User: How does a small helical binder cover a greasy protein surface that has positively charged side chains along its edges? My target is a peptidase M48 domain-containing protein from Flavobacteriaceae, possibly just one domain of it.

Target sequence: MKCLIAFILMSFTFMHAQHTIPEIIEKETLKALSYYPELKDTKIELRFKKNIKKSTMQARPSFASFFRSRKNRSYLILISETFKISDTTFLTKDIPSDILIGWIGHELGHIMDYQNRDKLNLIWFGIKYLLSDNHIVEAERAADGFAVKHGMEDYILKTKDFILNHAKITPTYKDRIKRYYLSPEEIMEMVKERDALLAN

Starting 78-residue minibinder: DNEEDREKLKILKKIIKQLIKEVKEKKSIKLLIRLREAMLAFTIVLLRITPPEKMKKVAKKYLKKTKETITKLAKEMQ

Reply: It has to bury nonpolar groups snugly while leaving charges near water or a partner. The structures and binding outcomes discussed here are all computed predictions, not measurements. Each mutant is built on, and compared with, the best design so far, called the reference.

User: What does K8H do in the binder's first helix?

Reply: Predicted binding is stronger, and this mutant becomes the reference. Both side chains rest against target F63, but lysine also puts a positive charge near target R60. The mostly neutral histidine probably relieves that repulsion. The gain comes even though binder E4 loses its salt bridge to target K49.

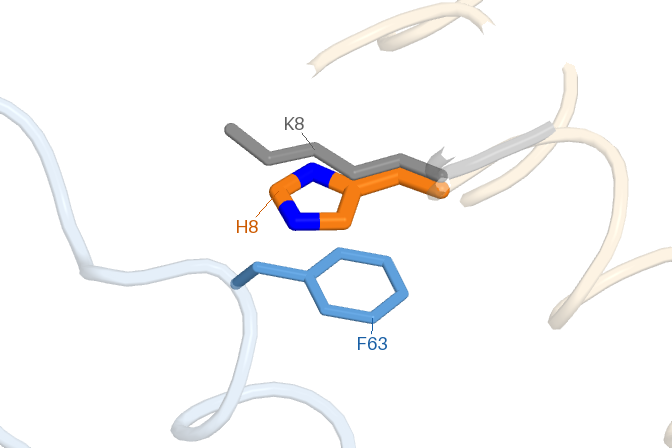
K8H beside target F63, with the old side chain gray, the new one orange and target residues blue. Throughout, dashed lines are the polar contacts of just the one model drawn; only those that persist from model to model count as bonds in the text.

User: And R36L with A41M, in helix 2?

Reply: The pair outperforms the reference in silico and is carried forward. Leucine takes over arginine's contact with target L120, and methionine takes over alanine's with target F66. Binder R34 now lies against F66 and hydrogen-bonds to its backbone, while some packing elsewhere is lost. More nonpolar surface plausibly suits this patch, but neither mutation can be credited alone.

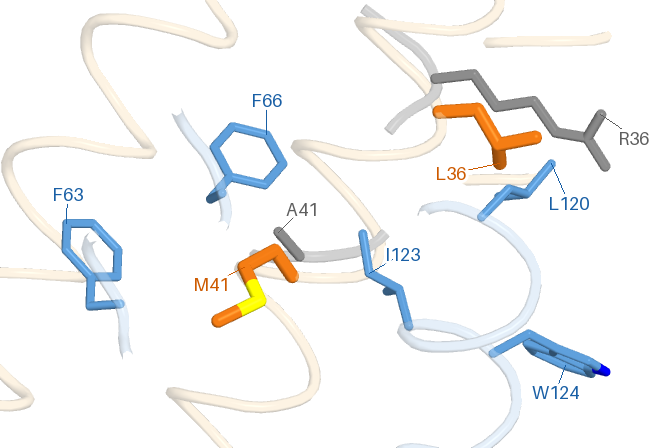
R36L and A41M with target F63, F66, L120, I123 and W124.

User: What about R48Y in helix 2 and P52Y in helix 3?

Reply: Predicted binding is about the same, so the reference stays. Y48 keeps the backbone hydrogen bond to target K53 and the contact with target R60, removes the like-charge pairing, and reaches target L130. Position 52 shifts from target K53 to K54. Packing around target I123 is reshuffled, with no clear net benefit.

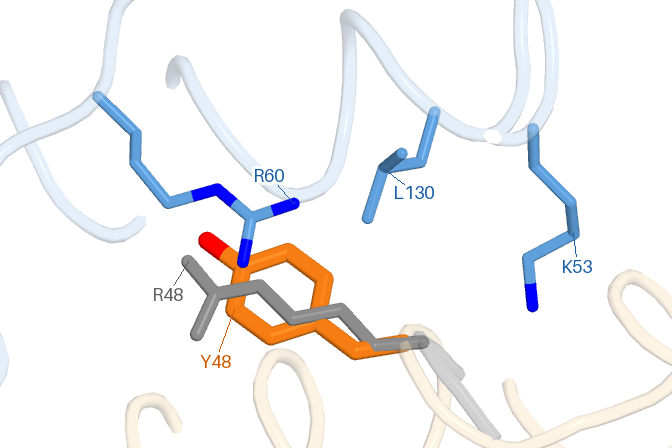
R48Y with target K53, R60 and L130.

User: How do R34Y in helix 2 and T50W in the following loop fare?

Reply: This mutant underperforms in silico. Binder R34 loses its hold on target F66, position 50 loses its backbone hydrogen bond to target K53, and neither new ring finds a lasting partner. Either loss could matter, and a salt bridge gained between binder E37 and target K119 apparently does not compensate.

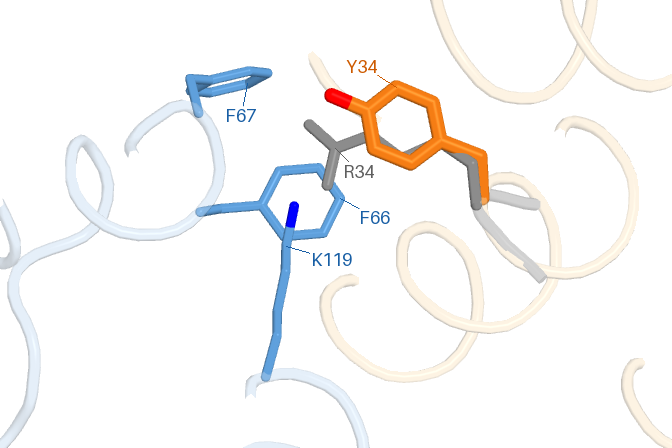
R34Y with target F66, F67 and K119.

User: What happens with L46I in helix 2?

Reply: Expected affinity is essentially unchanged. Neither isomer makes sustained contact with the target, which probably explains the indifference. The reference keeps leucine.

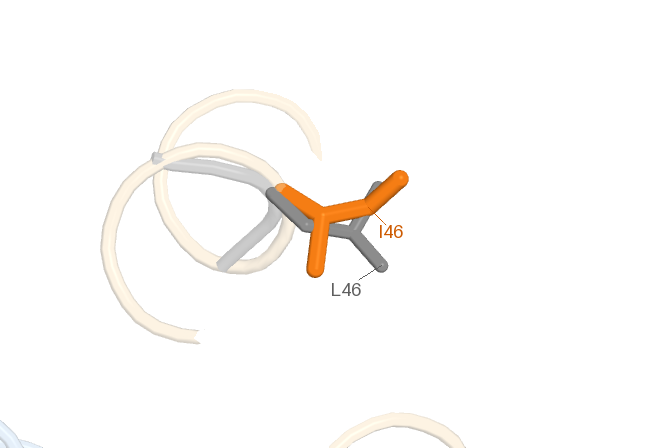
L46I, with no target residue near enough to draw.

User: And E37M with M41R, both in helix 2?

Reply: Predicted binding is far weaker. In the reference, binder E37 nestles among target F66, K119, L120 and I123. Methionine keeps these neighbors except L120, and R41 still meets F66, but binder R34 lets go of F66. Removing an acid and adding a base near target K119 may be unfavorable, though the two effects cannot be separated here.

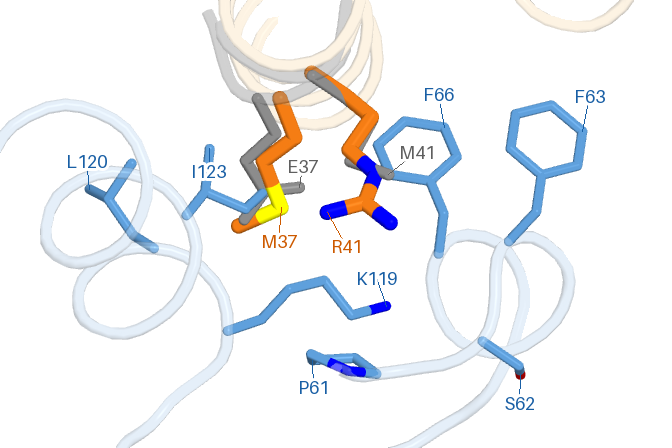
E37M and M41R with nearby target residues, including F63, F66, K119, L120 and I123.

User: What does E37Y do by itself?

Reply: It is expected to reduce affinity greatly. Tyrosine touches the same target residues as glutamate, yet binder R34 again loses its packing and hydrogen bond with target F66. One inference is that glutamate's negative charge lets R34 sit close to the similarly positive target K119, which a neutral ring cannot do.

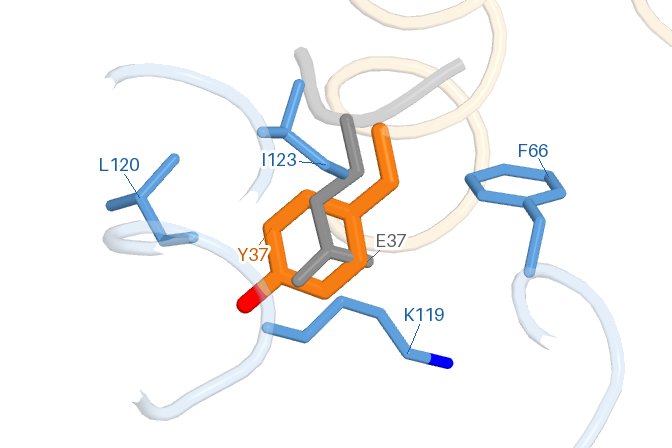
E37Y among target F66, K119, L120 and I123.

User: How about R48H with T50Q, where helix 2 runs into the loop?

Reply: The mutant is level with the reference in silico and is not kept. Histidine replaces the like-charge pairing at target R60 with a hydrogen bond, but both positions lose their backbone hydrogen bonds to target K53. These changes may cancel, or this edge may contribute little.

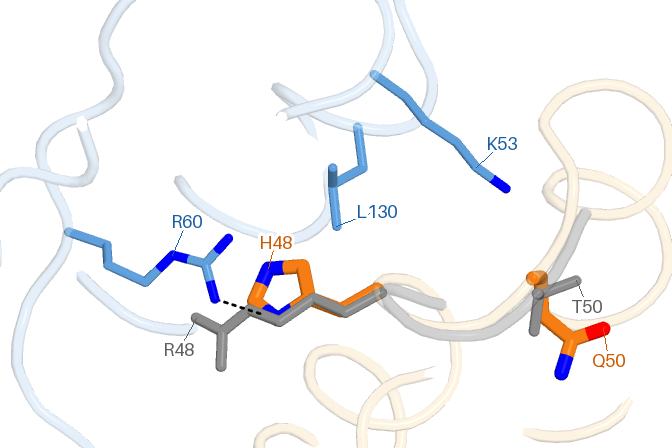
R48H and T50Q with target K53, R60 and L130.

User: And T43V in helix 2 with M55R in helix 3?

Reply: There is no appreciable change in predicted binding. Valine sits more firmly on target I127 than threonine does, whereas arginine only grazes target L130, against which methionine packs. Binder L40 also loses target I123 and W124. Gains and losses may balance, and the reference stands.

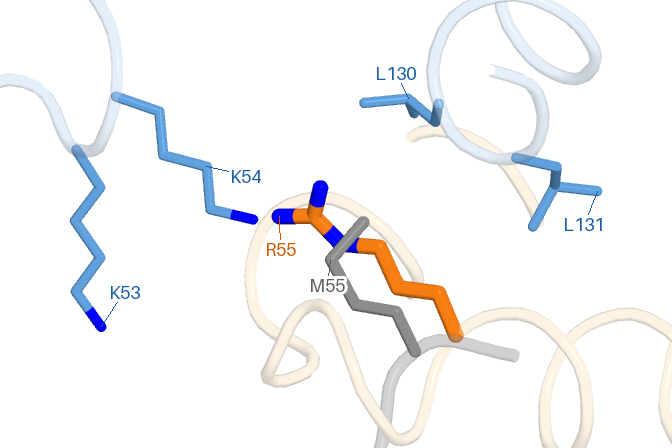
M55R with target K53, K54, L130 and L131.

User: What if E37Y is paired with I49Q, also in helix 2?

Reply: The combination underperforms by a wide margin in silico. Y37 misses target F66, binder R34 again disengages from it, and glutamine gives up a faint contact with target K53. Since E37Y alone causes a large predicted drop, it is the likely culprit.

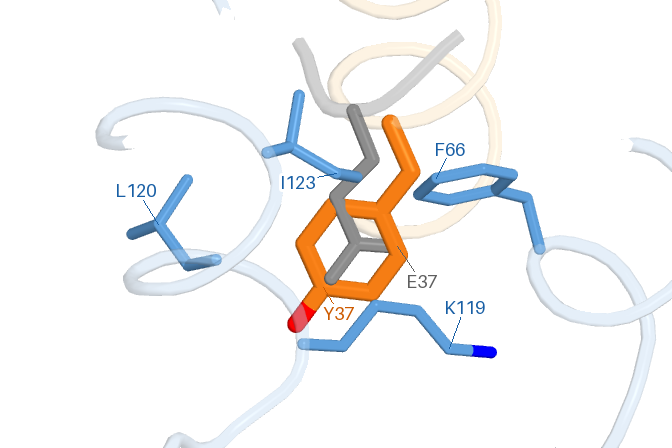
E37Y in the double mutant, with target F66, K119, L120 and I123.

User: What does L40V do in the middle of helix 2?

Reply: Predicted binding is weaker, so leucine stays. Valine still touches target I123, W124 and I127, but being shorter, it probably fills the space between them less well. Binder E37 also loses target L120, and binder L63 loses target I127.

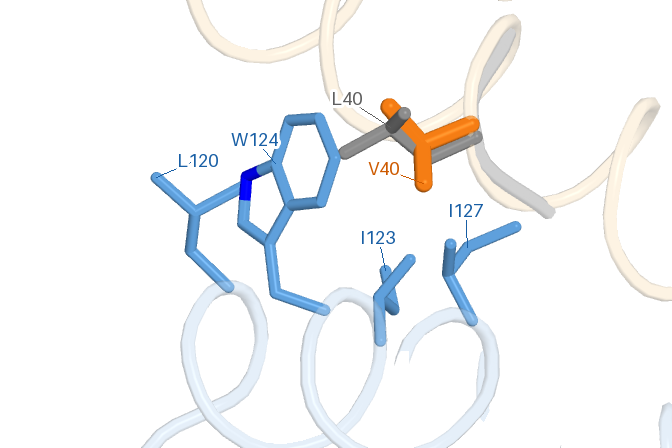
L40V with target L120, I123, W124 and I127.

User: And D1E at the N-terminus with I11V in helix 1?

Reply: Affinity is expected to stay about the same, and neither mutation is kept. Either acid merely brushes target K49, and valine preserves isoleucine's contact with target F63. A smaller nonpolar side chain seems tolerable here.

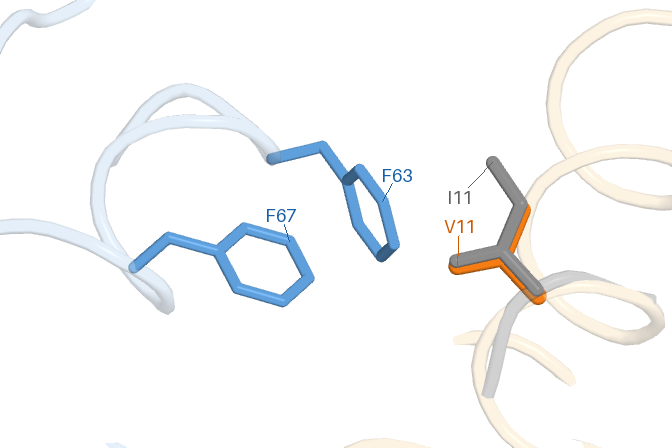
I11V with target F63 and F67.

User: How does I44T in helix 2 compare?

Reply: It roughly ties in silico, leaving the reference in place. Isoleucine lies across target I123, G126 and I127, while threonine only skims I123, I127 and L130. Binder M41 and T43 pick up packing on I123 and I127, respectively, which may compensate.

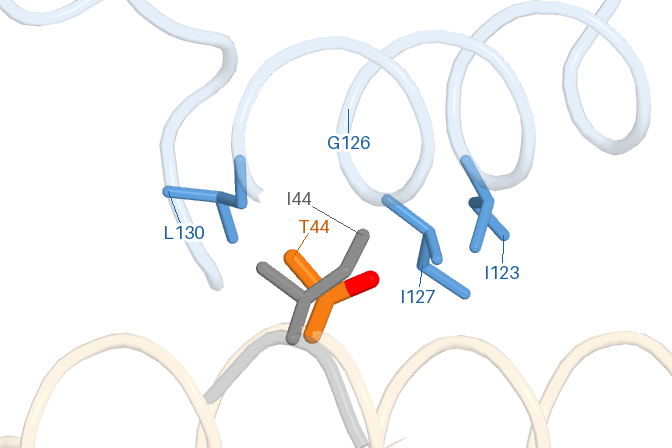
I44T with target I123, G126, I127 and L130.

User: What about H8K together with R34L?

Reply: Predicted binding is much weaker. Lysine brings positive charge back beside target R60, and leucine makes only glancing contact with target F66, without arginine's hydrogen bond. The K8H comparison suggests that the reversal contributes, but the share due to R34L is unknown.

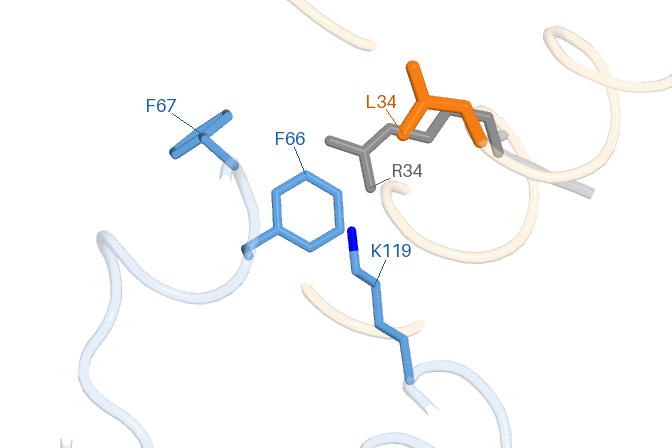
R34L with target F66, F67 and K119.

User: And M41F with I44H, a turn apart on helix 2?

Reply: This pair is expected to enhance affinity and becomes the reference. Where methionine meets only target F66, phenylalanine spans target F63, F66 and I123. Histidine keeps target G126 and I127 and trades I123 for L130. The rings plausibly fit the aromatic cluster and the space over the glycine, although binder E37 and L40 lose I123, and L40 also loses target W124. Neither mutation is tested alone.

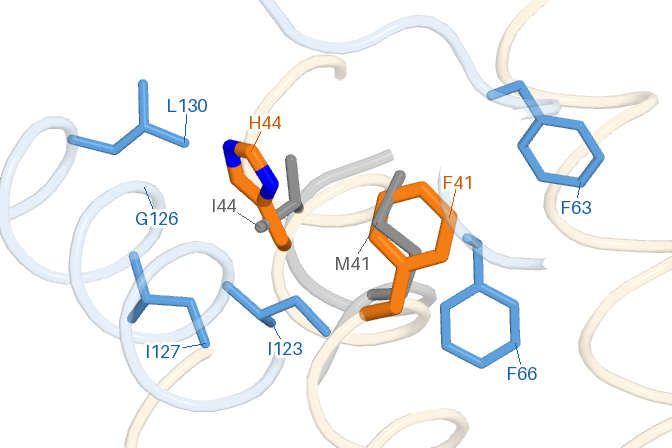
M41F and I44H with target F63, F66, I123, G126, I127 and L130.

User: Which design is best overall?

Reply: The one carrying K8H, R36L, A41F and I44H relative to the start. It far outperforms the starting design in silico, and its interface is predicted with confidence.

Its sequence: DNEEDREHLKILKKIIKQLIKEVKEKKSIKLLIRLLEAMLFFTHVLLRITPPEKMKKVAKKYLKKTKETITKLAKEMQ

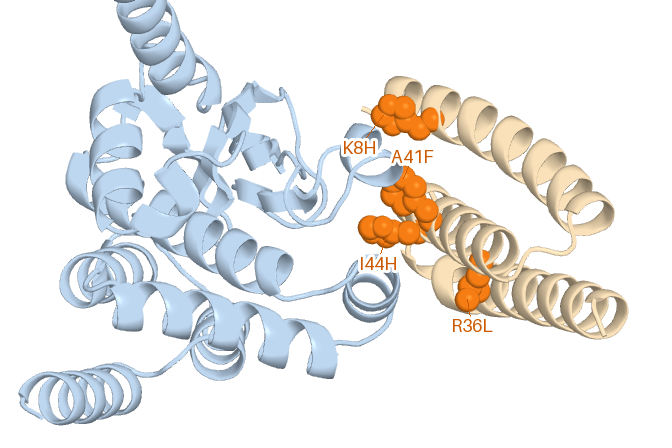
The final complex, with the target pale blue, the binder pale orange and side chains that differ from the start as orange spheres.

User: So what does this target want from a binder?

Reply: The predictions favor a largely nonpolar face on helix 2. Binder L36 covers target L120, F41 joins target F63, F66 and I123, and L40, T43, H44 and L47 line the target helix from G126 to L131. On either side, binder H8, I11, L12 and I15 cover target F63 and F67, while binder A59 and L63 meet target L131 and W124.

They also favor histidine over lysine at binder position 8, leucine over valine at 40, and especially glutamate at 37, beside target K119. Support for L36, F41 and H44 comes only from paired mutations, and position 44 also tolerates threonine. The changes tried at 1, 11, 43, 46, 48, 52 and 55 make little predicted difference.

The things to avoid are positive charge at 8, a shorter side chain at 40, and loss of the acid at 37. Replacing binder R34 also looks risky, though it is never mutated alone and is not among the final design's main contacts.